A tyrosine on a helix, with valine and lysine neighbours, is the landmark of this site on NADH dehydrogenase [ubiquinone] 1 alpha subcomplex subunit 2 from Obtectomera. The binder is a nanobody, numbered sequentially along its chain rather than by an antibody scheme. All structures and outcomes here are computed, not measured, and real binding may differ.

Target sequence: MSVRLGGALKELRIHLCQTSKQSAGVREFIQKNYVNIKKENPNFPILIRECSGIQPRVWARYDKGVESSTPLTNLGANDVLSAIKQLIK

Starting nanobody: QVQLVESGGGLVQAGGSLKVSCAASGRTISDYSMAWFRQAPGKEREFVSGINYLGRTDYADSVKGRFTISRDNTKNTVSLQMDSLKPEDTAVYYCAARRRFIVPFLFPDEVQYWGQGTQVTVSS

A model of the two together, with the target as the first chain:
Amino acid sequence: MSVRLGGALKELRIHLCQTSKQSAGVREFIQKNYVNIKKENPNFPILIRECSGIQPRVWARYDKGVESSTPLTNLGANDVLSAIKQLIK
Amino acid sequence: QVQLVESGGGLVQAGGSLKVSCAASGRTISDYSMAWFRQAPGKEREFVSGINYLGRTDYADSVKGRFTISRDNTKNTVSLQMDSLKPEDTAVYYCAARRRFIVPFLFPDEVQYWGQGTQVTVSS
Repeated sequence: MSVRLGGALKELRIHLCQTSKQSAGVREFIQKNYVNIKKENPNFPILIRECSGIQPRVWARYDKGVESSTPLTNLGANDVLSAIKQLIK
Repeated sequence: QVQLVESGGGLVQAGGSLKVSCAASGRTISDYSMAWFRQAPGKEREFVSGINYLGRTDYADSVKGRFTISRDNTKNTVSLQMDSLKPEDTAVYYCAARRRFIVPFLFPDEVQYWGQGTQVTVSS
């Protein structure tokens, strides 16, 4: 799976719970896609933090410190991918 | 601090087997994802195999079916059983650790602690 990162997008941060069902889709997304995305974008910062009890969310940082985020709570892995693709546009 | 010490390297003929081990000290490895990397002369350090805190494993394509990673949290060790060795497996093998992560593959920039390495030489 190919996801191209860069340009105006400067950083992605993903927060998730390591065990909750609310983060199950985010965990599945990471398990399936993280290595390929990192290989395709080796110089792009992707920061993943696992915290107990947190609701999952992805943050995008753009030029001039502008940030956007999207909740990932209860999304399936394909919907997580779609949400991330919308932030990178 | 985690300190990692590899052992078990040596000279072996092609087709042979060798087991390398990594003893960790300072902290229990139960909270860590562990991996083996290797570096041949003139080449970059490359991922060989990983095992995360849940026991999930990954292997480089070049070693799949020949190498087996295992961990023993009670002994605070991680091991790599290497079967059907080839001359291209000749390298210094490094034990690596990072804070636990659900993906068993590690990139070098994700590694928090490296061992000193153990030489594995496979003669033809």

At the outset, the binder's CDR3 loop lies against that tyrosine, the target's Tyr34, and the helix around it, while CDR2 reaches the target's Glu50 on a strand. Each round mutates the incumbent, the best design so far, and is judged against it.

## Round 1: Arg100 and Glu110

The binder's Arg100 grazes the target's Gln18 and Glu50, while Glu110 rests on Tyr34 and hydrogen-bonds to it. What follows from leucine in place of Arg100 and aspartate in place of Glu110?

Predicted affinity increases, and both mutations are kept. Leu100 packs against Glu50, Asp110 preserves both Tyr34 contacts, and the binder's Arg98 gains a hydrogen bond to the target's Ile48 backbone. Ile102 of the binder also meets Glu50. Shorter side chains may let the loop settle closer.

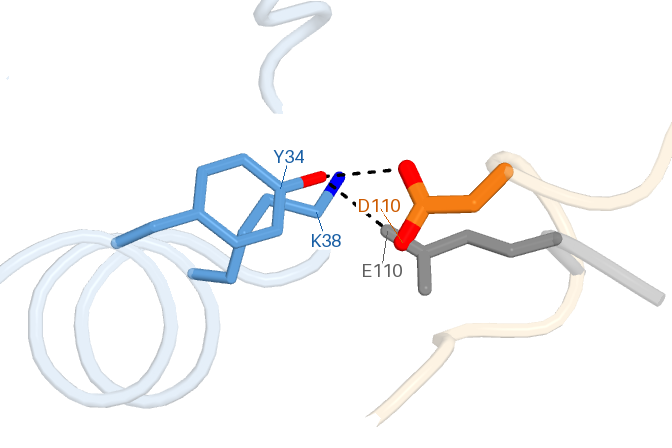
Aspartate in place of Glu110 near Tyr34 and Lys38, with the old side chain gray, the new one orange and target residues blue. These views use one predicted model apiece and draw its polar contacts as dashes; only those that persist from model to model count as bonds in the text.

## Round 2: Tyr53 and Asp110

The binder's Tyr53 packs and hydrogen-bonds with the target's Glu50, as Asp110 does with Tyr34. How does the design fare with arginine in place of Tyr53 and threonine in place of Asp110?

The pair is predicted to be very damaging, so the incumbent stays. No reliable pose emerges, leaving no new contacts to read. Arginine might seem a natural partner for glutamate, but changing two hydrogen-bonding residues at once may unseat the binder.

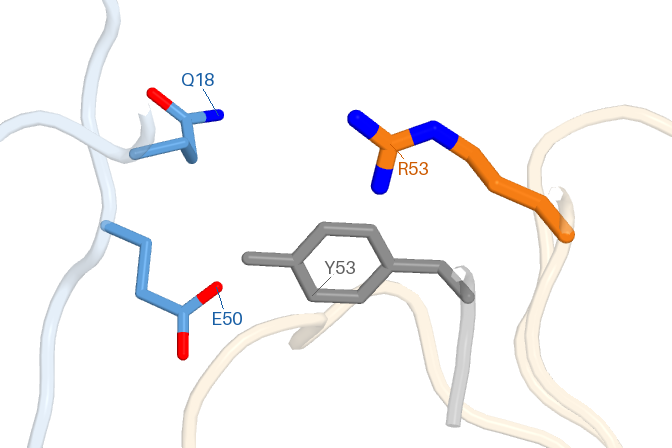
Arginine in place of Tyr53, with the target's Gln18 and Glu50.

## Round 3: Leu54 and Arg56

In CDR2, Leu54 has no lasting target contact, and Arg56 only brushes the target's Gln31. What comes of arginine in place of Leu54 and threonine in place of Arg56?

This is predicted to be advantageous and becomes the incumbent. Arg54 hydrogen-bonds to the target's Gln18 backbone, while Thr56 makes no steady contact. The binder's Leu100 now reaches Gln18, and Ile102 trades the target's Arg27 for Ile30. The added grip around Gln18 may outweigh placing Arg54 near the similarly charged Arg27.

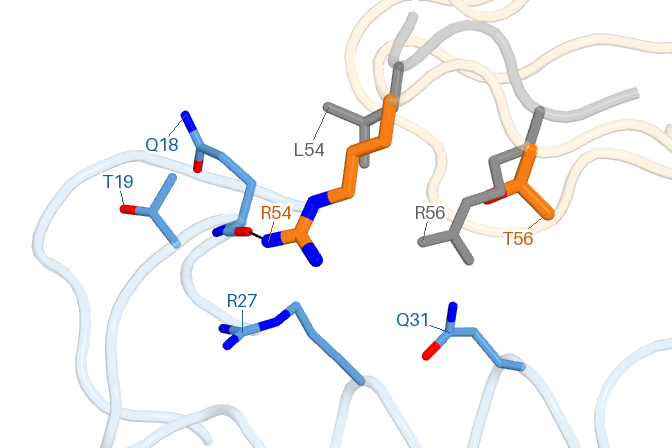
Arginine in place of Leu54 and threonine in place of Arg56, with the target's Gln18, Thr19, Arg27 and Gln31.

## Round 4: Tyr53 and Leu100

The binder's Tyr53 and Leu100 both lie against the target's Gln18 and Glu50, with Tyr53 hydrogen-bonding to the latter. What happens with lysine in place of Tyr53 and phenylalanine in place of Leu100?

Predicted affinity decreases sharply, and neither is retained. Lys53 finds no stable partner, Phe100 keeps only Glu50, and the binder's Arg54 loses its bond to Gln18. A flexible positive side chain seems a poor substitute for the tyrosine, though the bulkier Phe100 may share the blame.

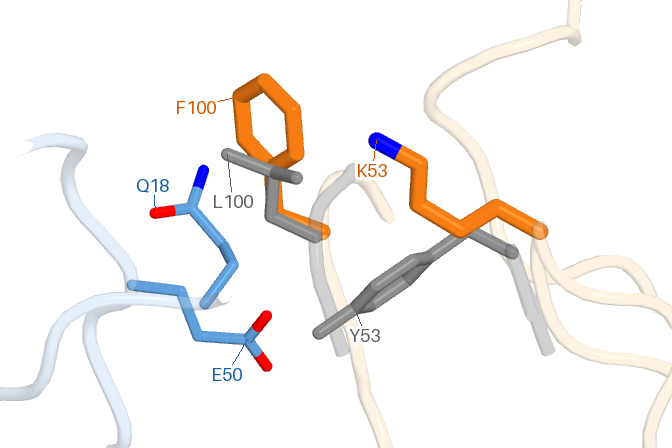
Lysine in place of Tyr53 and phenylalanine in place of Leu100, with the target's Gln18 and Glu50.

## Round 5: Pro108 and Gln112

Neither Pro108 nor Gln112 of the binder touches the target consistently. What should we expect from glutamate in place of Pro108 and aspartate in place of Gln112?

Predicted affinity increases, and both go forward. The new residues also stay clear of the target, so contacts do not explain the gain. Added negative charge might suit a site bearing arginine and lysines, or losing the proline might relax the loop.

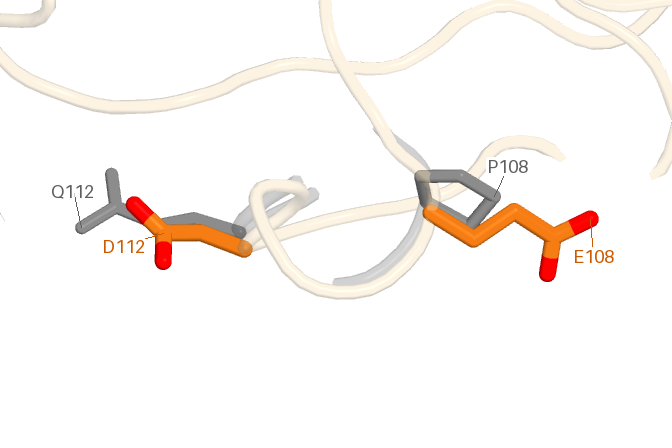
Glutamate in place of Pro108 and aspartate in place of Gln112, with no target residue close enough to draw.

## Round 6: Arg54 and Asp110

The binder's Arg54 bonds to the target's Gln18 backbone near Arg27, and Asp110 holds Tyr34. Where do aspartate in place of Arg54 and methionine in place of Asp110 lead?

They are predicted to be severely damaging and are dropped. The complex has no trustworthy pose. Aspartate could in principle attract Arg27, but it lacks arginine's reach and hydrogen-bond donors, and methionine is a poor acceptor for a tyrosine hydroxyl. Either loss could matter.

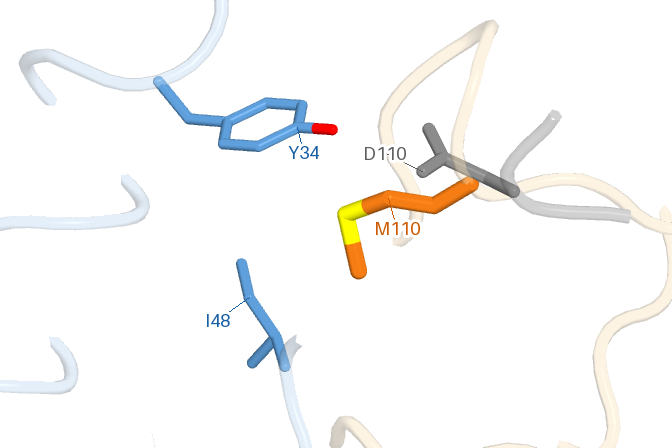
Methionine in place of Asp110, with the target's Tyr34 and Ile48.

## Round 7: Tyr53 and Phe105

The binder's Tyr53 engages the target's Gln18 and Glu50, while Phe105 covers Val35. What is the effect of histidine in place of Tyr53 and serine in place of Phe105?

Predicted affinity decreases steeply, and the incumbent stands. His53 hardly reaches Glu50, and Ser105 hardly reaches Val35. The binder's Leu100 also leaves Gln18, and Ile102 leaves Ile30. Both replacements are probably too short to fill the vacated space.

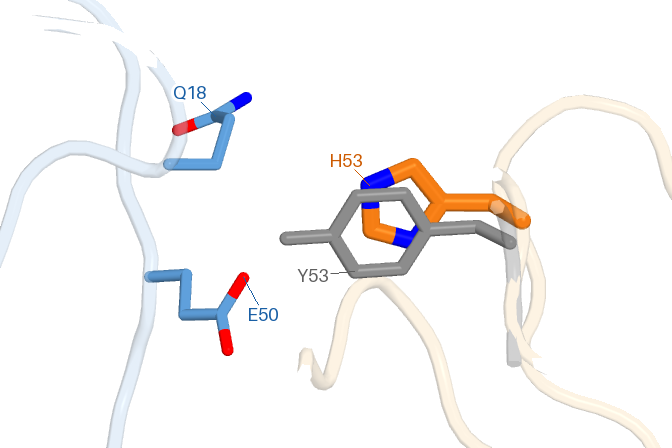
Histidine in place of Tyr53, with the target's Gln18 and Glu50.

## Round 8: Val103 and Asp110

The binder's Val103 sits against the target's Ile30 and Tyr34, and Asp110 bonds to that same tyrosine. Each gains one carbon with isoleucine in place of Val103 and glutamate in place of Asp110, so what results?

The combination is predicted to be highly damaging and is discarded. Both residues keep their partners, and only the contact between the binder's Leu100 and the target's Gln18 disappears. That hardly explains so large a drop, although crowding around Tyr34 is plausible.

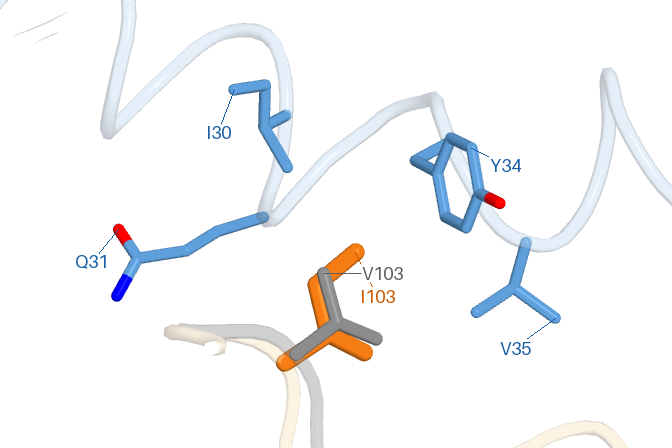
Isoleucine in place of Val103, with the target's Ile30, Gln31, Tyr34 and Val35.

## Round 9: Arg54 and Asp109

The binder's Arg54 bonds to the target's Gln18 backbone, and Asp109 forms a salt bridge with Lys38. How do tyrosine in place of Arg54 and isoleucine in place of Asp109 perform?

A large decrease in affinity is predicted, leaving the incumbent unchanged. Tyr54 preserves the backbone bond and removes the like-charge pairing with the target's Arg27, but Ile109 merely skims Lys38. The lost salt bridge is the likelier cause, though it is not tested alone.

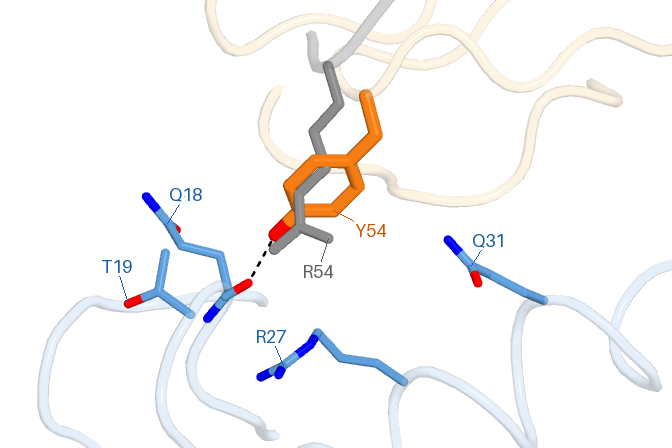
Tyrosine in place of Arg54, with the target's Gln18, Thr19, Arg27 and Gln31.

## Round 10: Ile102 and Asp109

The binder's Ile102 packs against the target's Ile30 and Gln31, with its backbone bonded to Glu50, while Asp109 pairs with Lys38. What about leucine in place of Ile102 and glutamine in place of Asp109?

Predicted affinity decreases, and both are set aside. Leu102 keeps Gln31 and the backbone bond, but exchanges Ile30 for packing on Arg27 and Glu50. The binder's Leu100 slips off Gln18. Gln109 touches Lys38 without a salt bridge, again suggesting that the charge matters.

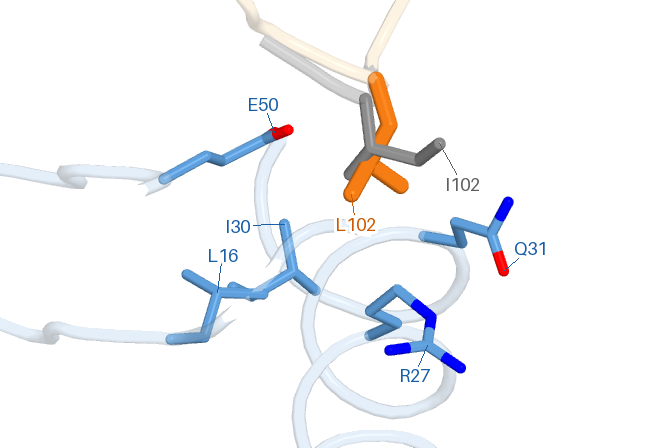
Leucine in place of Ile102, with the target's Leu16, Arg27, Ile30, Gln31 and Glu50.

## Round 11: Val103 and Phe105

The binder's Val103 contacts the target's Ile30 and Tyr34, and Phe105 contacts Val35. What follows from alanine in place of Val103 and arginine in place of Phe105?

The mutations are predicted to be advantageous and join the incumbent. Ala103 keeps only Tyr34, and Arg105 still covers Val35, despite the positive Lys39 nearby. The binder's Ile102 adds packing on Arg27 and Glu50, and Pro104 meets Gln31. Perhaps alanine lets the loop nestle closer while arginine's long hydrocarbon stem stands in for the ring.

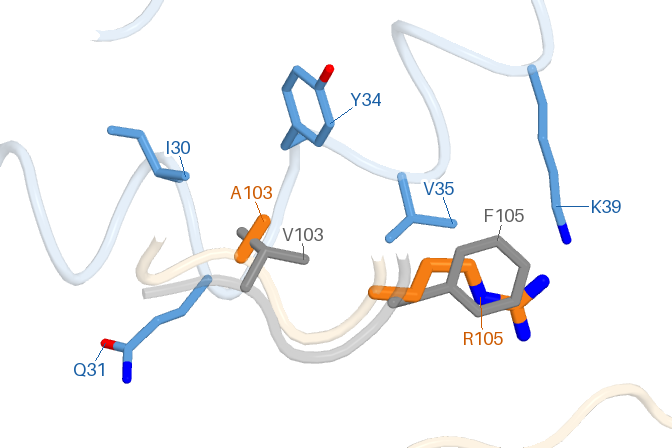
Alanine in place of Val103 and arginine in place of Phe105, with the target's Ile30, Gln31, Tyr34, Val35 and Lys39.

## Round 12: Ile102 and Ala103

The binder's Ile102 now touches the target's Arg27, Ile30, Gln31 and Glu50, while Ala103 touches Tyr34. What happens with phenylalanine in place of Ile102 and isoleucine in place of Ala103?

Predicted affinity decreases greatly, so the incumbent remains. Phe102 keeps the same partners and Ile103 adds Ile30 and Gln31, but the binder's Tyr53 and Leu100 both lose Gln18. Extra bulk at the centre may lever the edge of the interface away.

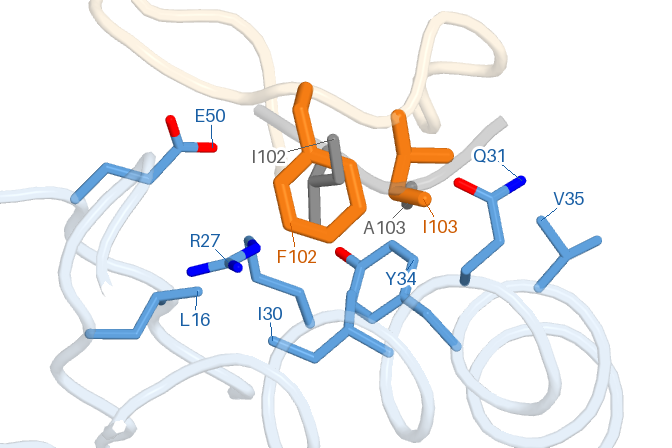
Phenylalanine in place of Ile102 and isoleucine in place of Ala103, with target residues including Arg27, Ile30, Gln31, Tyr34 and Glu50.

## Round 13: Leu100 and Asp110

The binder's Leu100 rests on the target's Gln18 and Glu50, and Asp110 on Tyr34. How do the starting residues fare here, with arginine in place of Leu100 and glutamate in place of Asp110?

The reversal is predicted to be strongly damaging and is not adopted. Both positions keep their contacts, yet the binder's Ile102 loses Arg27 and Phe107 loses Tyr34. As in round 1, the shorter pair seems to seat the loop better.

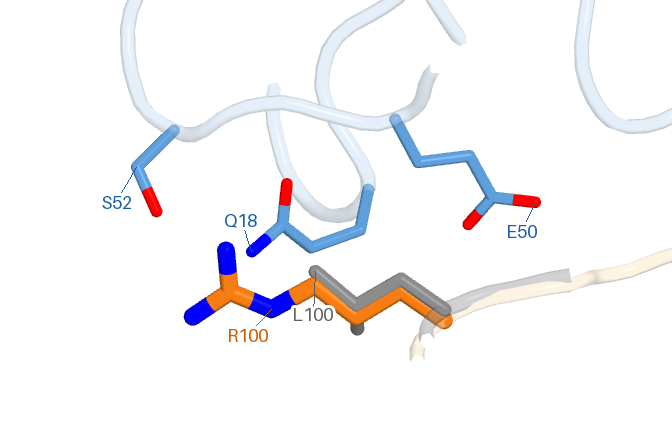
Arginine in place of Leu100, with the target's Gln18, Glu50 and Ser52.

## Round 14: Tyr53 and Phe107

The binder's Tyr53 engages the target's Gln18 and Glu50, while Phe107 spans Tyr34, Val35, Lys38 and Lys39. What comes of tryptophan in place of Tyr53 and tyrosine in place of Phe107?

Predicted affinity decreases markedly, and neither is kept. Trp53 holds Gln18 but loses Glu50. Tyr107 retains only Tyr34 and Lys38, and the binder's Arg105 leaves Val35. Aromatic rings are apparently not interchangeable here: position 53 may need its hydroxyl, while 107 may have no room for one.

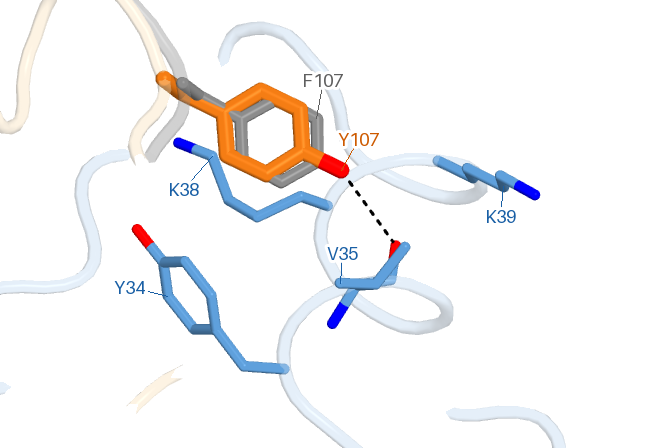
Tyrosine in place of Phe107, with the target's Tyr34, Val35, Lys38 and Lys39.

## Round 15: Arg54 and Phe107

The binder's Arg54 bonds to the target's Gln18 backbone, and Phe107 lies along the helix from Tyr34 to Lys39. Where do asparagine in place of Arg54 and valine in place of Phe107 take us?

They are predicted to be very damaging, and the incumbent holds. Asn54 has no persistent contact, and Val107 only grazes Tyr34. Both probably lack the reach of the residues they replace.

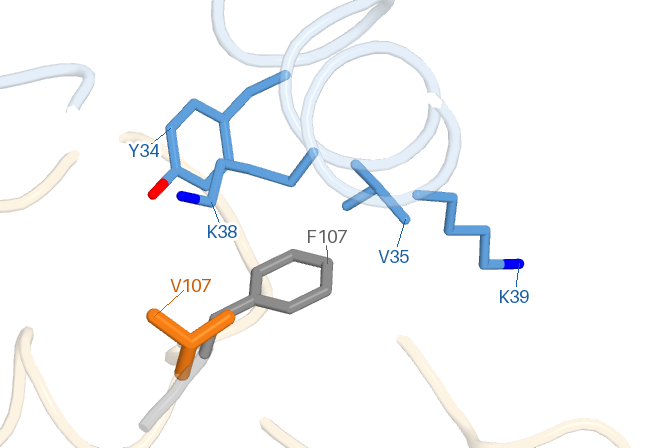
Valine in place of Phe107, with the target's Tyr34, Val35, Lys38 and Lys39.

## Round 16: Leu100 and Asp110

The binder's Leu100 packs against the target's Gln18 and Glu50, and Asp110 packs and bonds with Tyr34. What results from valine in place of Leu100 and glutamine in place of Asp110?

Predicted affinity decreases substantially, and both are rejected. Val100 keeps its partners, but Gln110 retains only the hydrogen bond. The binder's Tyr53 stops packing on Gln18 and Glu50, and Ile102 leaves Arg27. Leucine and aspartate may be shaped to keep their neighbours aligned.

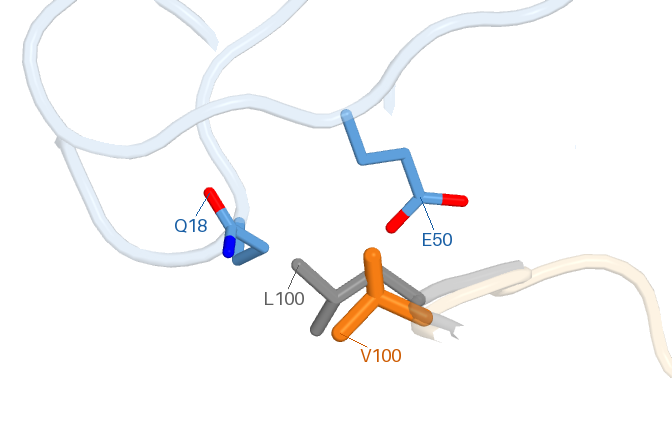
Valine in place of Leu100, with the target's Gln18 and Glu50.

## What does this target want?

The best design is the incumbent from round 11, which also carries the mutations of rounds 1, 3 and 5. Its modelled interface is confident, and its predicted affinity is far above the start.

Final nanobody: QVQLVESGGGLVQAGGSLKVSCAASGRTISDYSMAWFRQAPGKEREFVSGINYRGTTDYADSVKGRFTISRDNTKNTVSLQMDSLKPEDTAVYYCAARRLFIAPRLFEDDVDYWGQGTQVTVSS

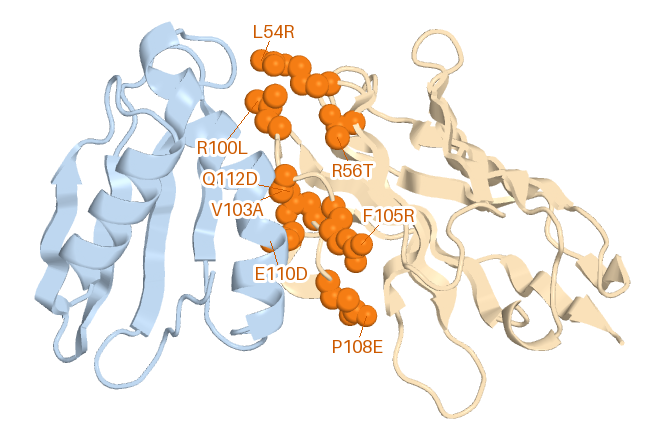
The whole final complex, with the target pale blue, the binder pale orange and side chains that differ from the start as orange spheres.

Since mutations come in pairs, each individual preference is an inference. Along the target's helix, the predictions favor a closely fitted CDR3: isoleucine at 102 against Ile30 and Gln31, a small residue at 103, a long one at 105 over Val35, and phenylalanine at 107 across Tyr34 to Lys39. The binder's Phe101, never varied, packs on Tyr34 and Ile48.

Around the target's Gln18 and Glu50, they favor tyrosine at 53, leucine at 100 and a long hydrogen-bond donor at 54, with the binder's Arg98 bonding to the Ile48 backbone nearby. They also favor aspartate at 109 for the target's Lys38, aspartate at 110 for Tyr34, and perhaps acidic residues at 108 and 112.

The predictions argue against adding bulk at the binder's positions 102 and 103, replacing Tyr53 or Phe107 even with similar rings, neutralizing Asp109, and lengthening or neutralizing Asp110.